Researcher: Which surface does the minibinder cover on this nucleotidyltransferase domain-containing protein from the TACK group of archaea? These are the sequences.

Target: MLSSRIRDKRYLNDLDEYLKKLLGNGNIVAILLYGSLSRGLAKPYPESDIDLLIIAKKLPGEILERKIQASKLKGIPMAVDDIWLTVKELMEGVEGGWGLILDALADGIPIYDPEGILKAAKEAVEKRYRRIGKVWVLNLSYTRRSP

Starting binder: SIRRYLREIRRQFLAGRAARERGRRLAYRRAKRDLRDALVQLVNRPGGESPTVPRDEGPAREEALRLLERLADIRDAGQLEALIADVVEFAESQ

In silico complex, binder last:
Amino acid sequence: MLSSRIRDKRYLNDLDEYLKKLLGNGNIVAILLYGSLSRGLAKPYPESDIDLLIIAKKLPGEILERKIQASKLKGIPMAVDDIWLTVKELMEGVEGGWGLILDALADGIPIYDPEGILKAAKEAVEKRYRRIGKVWVLNLSYTRRSP
Amino acid sequence: SIRRYLREIRRQFLAGRAARERGRRLAYRRAKRDLRDALVQLVNRPGGESPTVPRDEGPAREEALRLLERLADIRDAGQLEALIADVVEFAESQ
């Protein structure tokens, strides 16, 4: 699956290296690949980024602290551009219609999703929204009827 | 924690420069982008960190703007290293 979308092996090498570090301590709930690599549109290495949405159990509240933590985990620069959210923040983004999250869930490739969080989030997007061209709109048939 | 983030940008850049040639190109591109984003945040910061004392945002903001303009003119890794060091020093003086 990934090898058919990511033709330049240098991206796969960076991704594989980072995945080993990410999964080393049990804090990661899910990882989603999105952006140009997920669509097979990457420029030659390192001109594109490996865009990752990373869902974790525990995160600092401040965004810059998340960036510092991620940078330290990488050690040296990698061709990775990662966004870190908690499960709660992921679902809040779906509910609030955050375009980056809706696009990533719709177009992205789940790399790691043992608890099905990305699957559930994508299903929630599909129930709540429709995509018309580049724009997400609320599904008119969607209602908060009885459970 | 813009100060801590700027220091991490410097550490990451220097670590990448110690790597092979391919790592150097990546380090340069990533550091330049991250530094730009950090400087934009410094320029656009709405208020001081001391709400009880009026902060003179003019000179600090203007220096951040000068650093951002200098970044736009960076052409090589040596210039970028010097600029990163200057930005870290600027942030620490605030």
């Amino acid at each position: 699956m990934l090898s058919s979308r990511i033709r330049d092996k240098r991206y796969l090498n960076d991704l594989d290296e980072y995945l080993k570090k990410l999964l080393g301590n049990g804090n990661i709930v899910a990882i989603l690949l999105y952006g140009s690599l997920s669509r097979g549109l990457a420029k030659p290495y390192p001109e594109s980024d490996i865009d990752l949405l990373i869902i974790a159990k525990k995160l600092p509240g401040e965004i810059l602290e998340r960036k510092i933590q991620a940078s330290k985990l990488k050690g040296i620069p990698m061709a990775v551009d990662d966004i870190w959210l908690t499960v709660k923040e992921l679902m809040e983004g779906v509910e609030g219609g955050w375009g980056l999250i809706l696009d990533a869930l719709a177009d992205g490739i789940p790399i790691y999703d043992p608890e099905g969080i990305l699957k559930a989030a994508k299903e929630a997007v599909e129930k709540r929204y429709r995509r018309i061209g580049k724009v997400w709109v609320l599904n008119l048939s969607y209602t908060r009827r009885s459970p | 924690s813009i100060r801590r983030y700027l220091r991490e940008i410097r550490r990451q850049f220097l670590a990448g420069r110690a790597a092979r040639e391919r790592g150097r190109r990546l380090a340069y591109r990533r550091a330049k982008r991250d530094l730009r984003d950090a400087l934009v945040q410094l320029v656009n910061r709405p208020g001081g960190e001391s709400p009880t004392v009026p902060r003179d945002e003019g000179p600090a903001r203007e220096e951040a703007l000068r650093l951002l303009e200098r970044l736009a003119d960076i052409r090589d890794a040596g210039q970028l290293e010097a600029l990163i060091a200057d930005v870290v020093e600027f942030a620490e003086s605030q």

Modeller: It covers a helix and the loops beside it. The binder's first helix lies along the target's Leu64, Glu65, Lys67, Ile68, Ser71 and Lys72. Its second helix crosses the target's largely nonpolar Pro77, Met78 and Ala79, and reaches a loop bearing Tyr45, Pro46 and the acidic Glu47 and Asp49. All structures and outcomes here are computed, not measured.

Researcher: Each step alters the best design so far, the reference, beginning with the starting binder. What does I2S/E8D do in the first helix?

Modeller: It gives a much poorer predicted binder. The binder's Ile2 rests against the target's Leu64, which serine hardly reaches. Asp8 keeps Glu8's contact with the target's Ile68 and hydrogen bond to Ser71, but loses the salt bridge to Lys72. The binder's Ser1 and Gln12 also lose hydrogen bonds. Shorter side chains probably loosen this helix, though either replacement could be responsible.

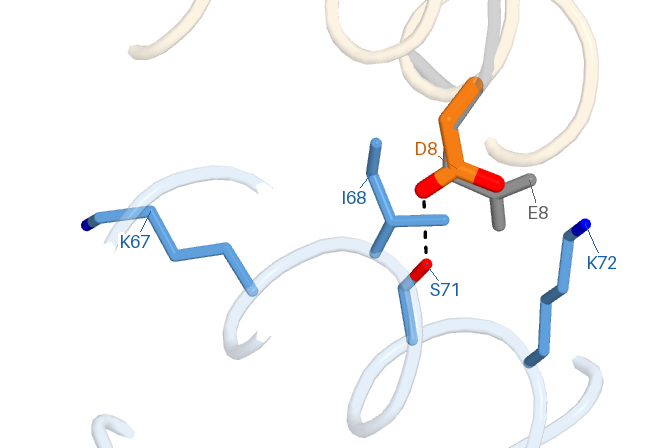
E8D near the target's Lys67, Ile68, Ser71 and Lys72, with the old side chain gray, the new one orange and target residues blue. In every panel, a dashed line is a polar contact in that particular model; some don't hold up in repeat predictions, and the text doesn't count them.

Researcher: What about R11E/R22Y, one replacement in each helix?

Modeller: That variant is a poorer predicted binder. The binder's Arg11 donates a hydrogen bond to the backbone of the target's Gly75, which a charged glutamate cannot do, and Glu11 only grazes Lys72. Tyr22 lies against the target's Tyr45, as Arg22 does. Position 11 shows the clearer loss, but the two effects are not separated.

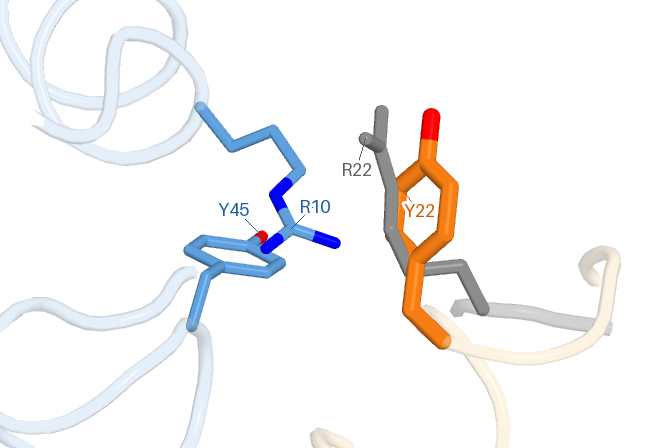
R22Y with the target's Arg10 and Tyr45.

Researcher: And R30A alone, in the second helix?

Modeller: The result is a far poorer predicted binder. The binder's Arg30 forms a salt bridge with the target's Asp49 and a hydrogen bond to the backbone of Val80. Alanine makes no lasting contact, so it probably leaves this part of the interface empty.

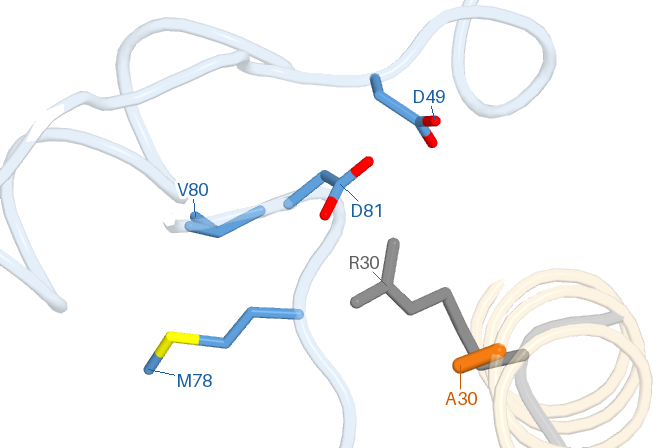
R30A with the target's Asp49, Met78, Val80 and Asp81.

Researcher: How does L26A/R33Y fare on the same helix?

Modeller: It is a poorer predicted binder than the reference. The binder's Leu26 nestles among the target's Pro46, Pro77, Met78 and Ala79, which alanine only brushes. Tyr33 gives up Arg33's salt bridge to the target's Asp49. A new one between the binder's Asp37 and the target's Lys67 apparently cannot offset the lost nonpolar contact and charge pairing.

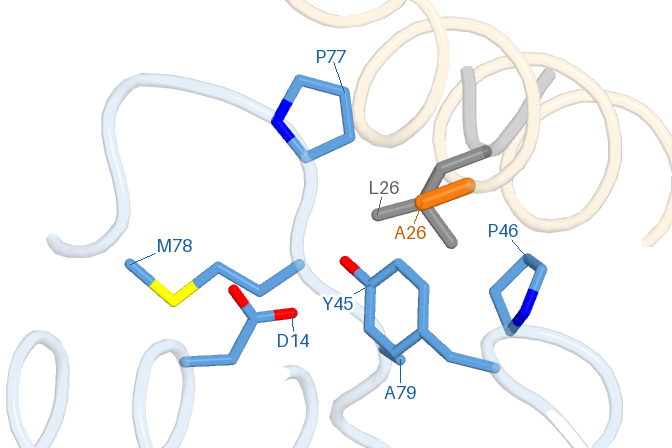
L26A with the target's Asp14, Tyr45, Pro46, Pro77, Met78 and Ala79.

Researcher: What happens with R11L/L26T?

Modeller: This too is a poorer predicted binder. Leucine at 11 cannot hydrogen-bond to the target's Gly75, although the binder's Gln12 takes up that role. Thr26 still meets the target's Pro77, Met78 and Ala79 but loses Pro46. A smaller, more polar side chain plausibly suits that patch less well, though its share of the loss is unknown.

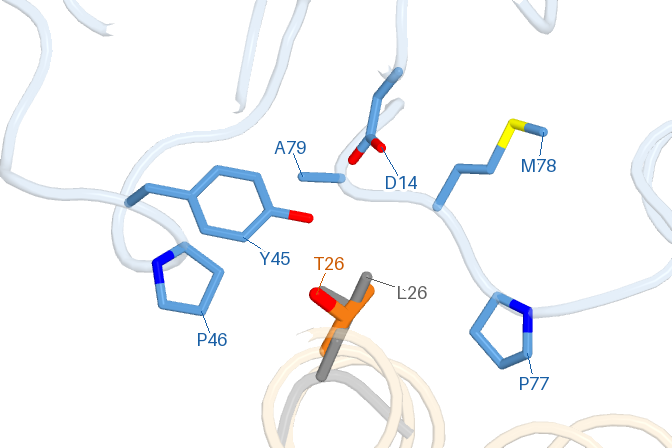
L26T with the target's Asp14, Tyr45, Pro46, Pro77, Met78 and Ala79.

Researcher: Suppose the first helix takes Y5D/E8D.

Modeller: Then it is a much poorer predicted binder, and it cannot be placed reliably on the target. In the reference, the binder's Tyr5 covers the target's Leu64, Lys67 and Ile68, while Glu8 reaches Ser71 and Lys72. Aspartate at 5 would put a charge against nonpolar surface, and aspartates tend to weaken helices, but the new contacts are unknown.

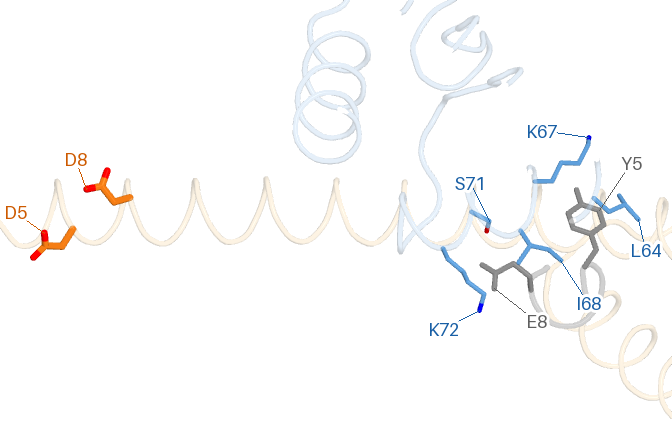
Y5D/E8D laid onto the earlier design's pose, with the target's Leu64, Lys67, Ile68, Ser71 and Lys72.

Researcher: What does R22D do by itself?

Modeller: It makes a better predicted binder and becomes the reference. The binder's Arg22 leans on the target's Tyr45, whereas Asp22 holds no persistent contact, so the contacts don't explain the gain. The target's Arg10 is nearby, and a negative charge may suit that neighbourhood better than a positive one.

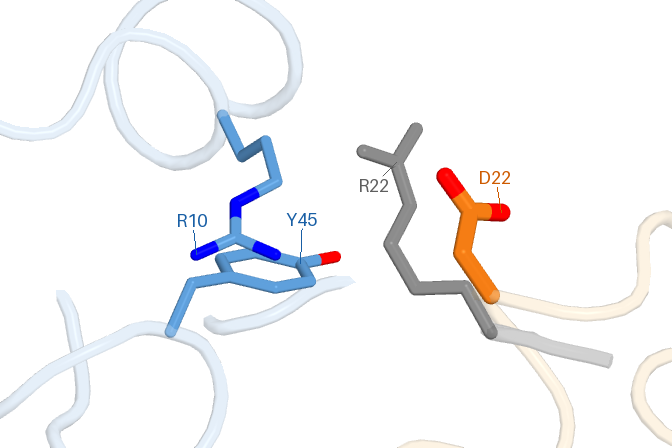
R22D with the target's Arg10 and Tyr45.

Researcher: With Asp22 carried forward, what comes of A27W?

Modeller: It is about as good a predicted binder as the reference, which keeps its alanine. The binder's Ala27 just skims the target's Pro77, and tryptophan settles against it. Aromatic rings often pair well with proline, but this added contact brings no evident benefit.

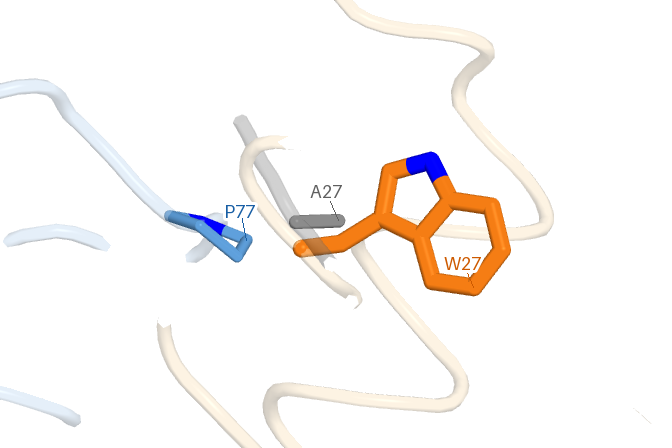
A27W with the target's Pro77.

Researcher: And A15M, in the first helix?

Modeller: Methionine there makes a poorer predicted binder. The binder's Ala15 lightly touches the target's Gly75 and Ile76. Met15 makes fuller contact with Ile76, and the binder's Asp22 gains a salt bridge to the target's Arg10. These additions don't account for the decline, which shows that more contact need not mean a better design.

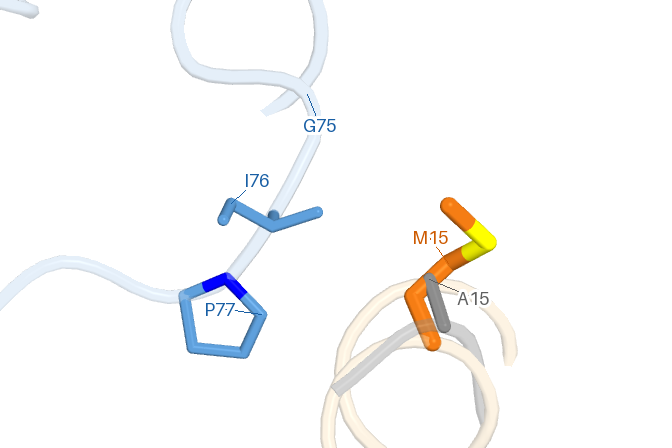
A15M with the target's Gly75, Ile76 and Pro77.

Researcher: Where does I2V/E8R leave the design?

Modeller: It comes out a poorer predicted binder. Val2 preserves Ile2's contact with the target's Leu64. Arg8, like Glu8, hydrogen-bonds to the target's Ser71 and lies against Lys72, but it sets one positive charge beside another. The binder's Arg11 loses its bond to Gly75, and Gln12 shifts from Ser71 to Gly75. The charge reversal is the likelier cause, though it is not isolated.

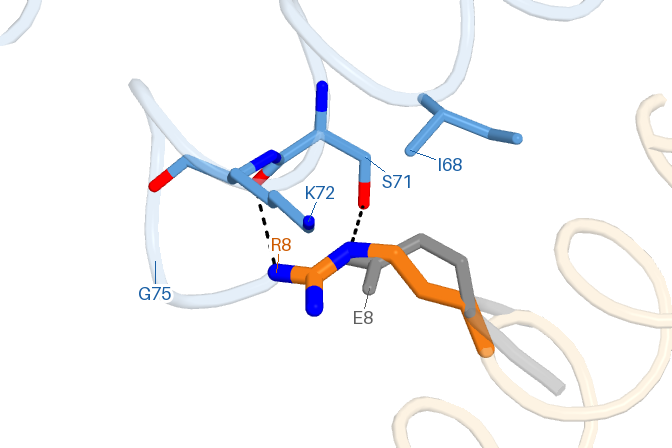
E8R with the target's Ile68, Ser71, Lys72 and Gly75.

Researcher: How about R4Q/L26F?

Modeller: A far poorer predicted binder results. The binder's Arg4 forms a salt bridge with the target's Glu65 and lies along Ile68, while glutamine scarcely reaches either. Phe26 meets the same target residues as leucine, but the binder's Gln12 comes away from the target's Ile76. The lost charge pair, an awkwardly bulky ring or both could be responsible.

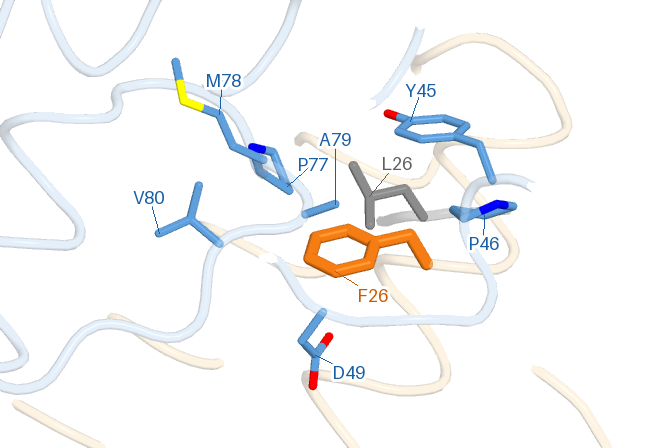
L26F with the target's Tyr45, Pro46, Asp49, Pro77, Met78, Ala79 and Val80.

Researcher: What is the effect of R20G, in the loop between the binder's helices?

Modeller: It is neither a better nor a poorer predicted binder, so the reference stands. The binder's Arg20 only grazes the target's Asp14, Tyr45 and Ile76. Glycine drops those contacts, while the binder's Asp22 engages the target's Arg10 and Tyr45. The arginine seems to contribute little.

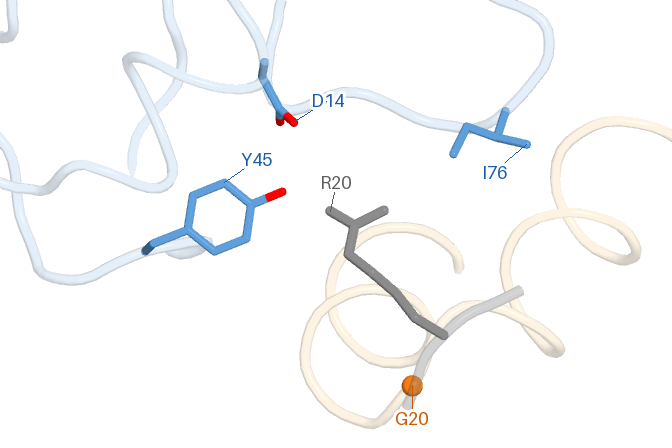
R20G with the target's Asp14, Tyr45 and Ile76.

Researcher: And L26F/R33Q?

Modeller: That pair yields a much poorer predicted binder. Phe26 again keeps leucine's partners, and again the binder's Gln12 leaves the target's Ile76. Neutral Gln33 loses Arg33's salt bridge to the target's Asp49. Both phenylalanine variants do badly, which suggests a poor fit, but each also removes a salt bridge.

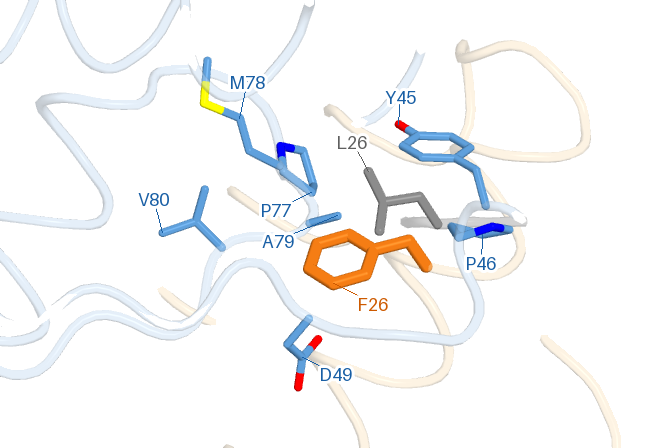
L26F with the target's Tyr45, Pro46, Asp49, Pro77, Met78, Ala79 and Val80.

Researcher: What follows from R11L/R33Y?

Modeller: The design is a far poorer predicted binder. The binder loses both Arg11's hydrogen bond to the target's Gly75 and Arg33's salt bridge to Asp49, and neither new side chain finds a stable partner. Its Gln12 bonds to Gly75 and its Asp37 pairs with Lys67, apparently without compensating. This suggests that at least one of these arginines matters.

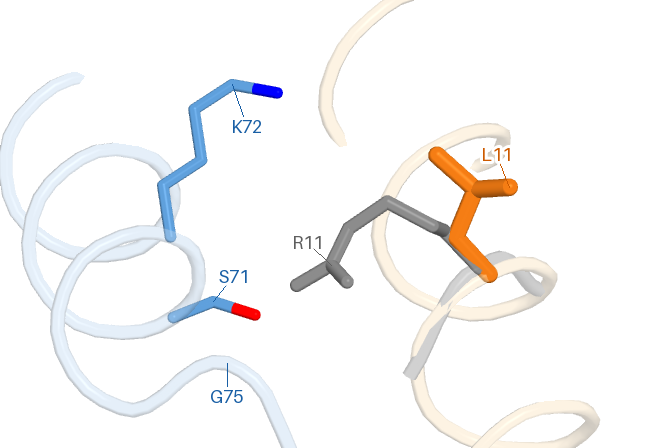
R11L with the target's Ser71, Lys72 and Gly75.

Researcher: What does R30L do?

Modeller: It is an equally good predicted binder, near enough, and Arg30 stays. Leucine gives up the bonds to the target's Asp49 and Val80 but rests against Pro77. It also removes a positive charge near the target's Lys74, and the binder's Gln12 and Asp22 gain contacts. Given the result with alanine, position 30 seems to need a side chain large enough to reach the target, whether charged or nonpolar.

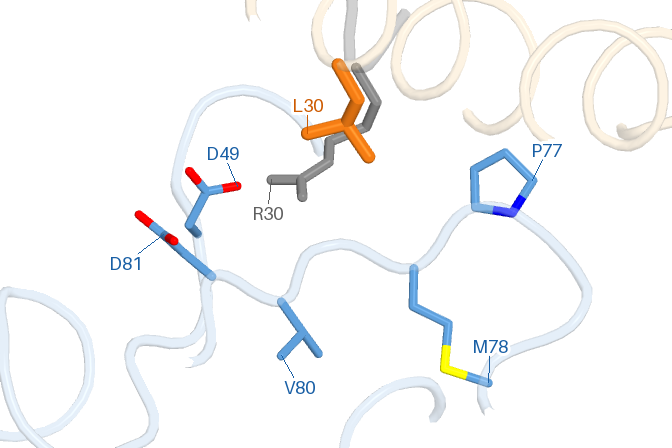
R30L with the target's Asp49, Pro77, Met78, Val80 and Asp81.

Researcher: How does Q12S/L26I compare?

Modeller: It is a better predicted binder, and both replacements enter the reference. Ser12 gives up Gln12's hydrogen bonds to the target's Ser71 and its contact with Ile76, only brushing Ser71 and Pro77. Ile26 keeps all of leucine's partners. The binder's Ala27 now rests against the target's Pro77, and Asp22 against Tyr45. The second helix may sit more snugly, but neither replacement can be credited alone.

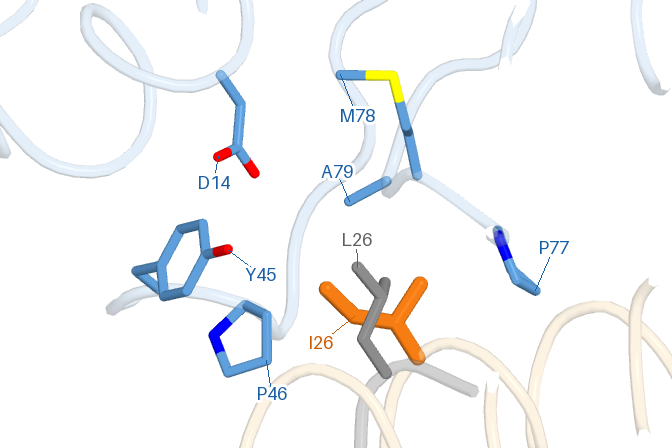
L26I with the target's Asp14, Tyr45, Pro46, Pro77, Met78 and Ala79.

Researcher: On that reference, what about I2V/Y5F?

Modeller: It is a comparable predicted binder and is not carried forward. Val2 still meets the target's Leu64, and Phe5 covers Leu64, Lys67 and Ile68 just as tyrosine does. The ring therefore seems to matter more than its hydroxyl.

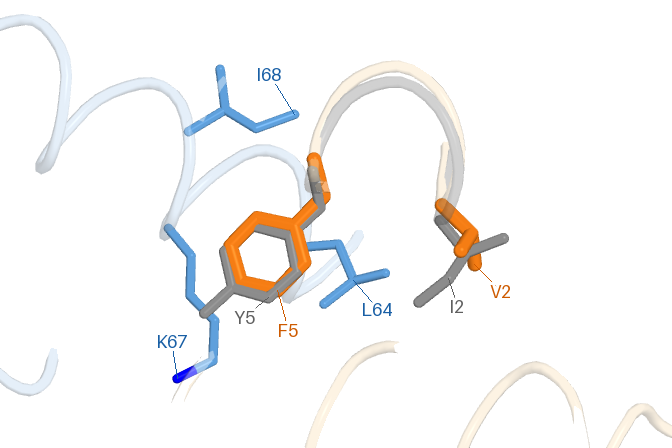
I2V/Y5F with the target's Leu64, Lys67 and Ile68.

Researcher: And A15Q?

Modeller: With glutamine it is much the same as a predicted binder, so alanine remains. Both make only glancing contact with the target's Gly75 and Ile76, and the longer polar side chain finds no hydrogen-bond partner there.

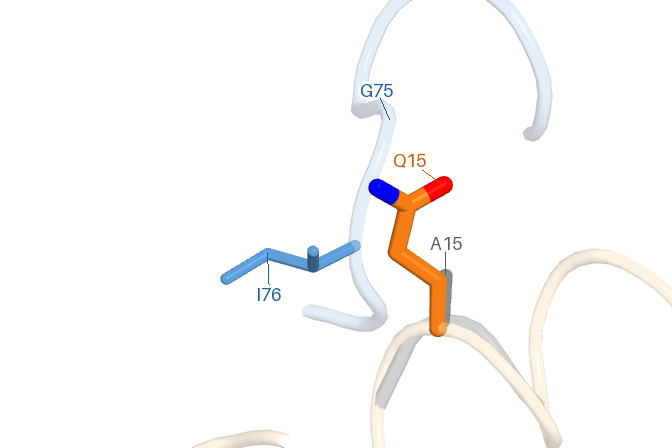
A15Q with the target's Gly75 and Ile76.

Researcher: Which design is best overall?

Modeller: The one carrying Q12S/R22D/L26I. It is a far better predicted binder than the start, and its interface is modelled with confidence.

Final binder: SIRRYLREIRRSFLAGRAAREDGRRIAYRRAKRDLRDALVQLVNRPGGESPTVPRDEGPAREEALRLLERLADIRDAGQLEALIADVVEFAESQ

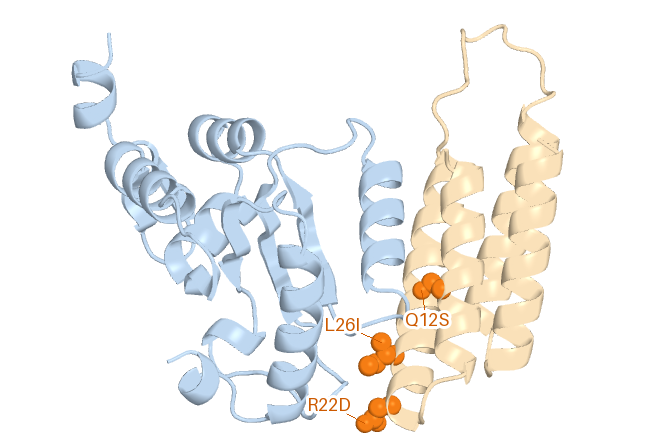
The whole final complex, with the target pale blue, the binder pale orange and side chains that differ from the start as orange spheres.

Researcher: So what does this target want from a binder?

Modeller: On the binder's first helix, the predictions favor a branched nonpolar residue at 2 and an aromatic ring at 5, covering the target's Leu64 and Ile68. They favor keeping Arg4 by the target's Glu65, Glu8 by Ser71 and Lys72, and Arg11 by Gly75. Serine at 12 does well alongside isoleucine at 26.

On the second helix, they favor aspartate at 22 near the target's Arg10, and isoleucine or leucine at 26 against Pro46 and Pro77 to Ala79. Position 30 takes arginine or leucine, and Arg33 pairs with the target's Asp49 and Asp81. Positions 20 and 27 look more tolerant.

The predictions argue against alanine at 30 and methionine at 15. From paired replacements, and so less certainly, they also discourage serine at 2, aspartate at 5, aspartate or arginine at 8, small or aromatic residues at 26, and removing the arginines at 4, 11 or 33.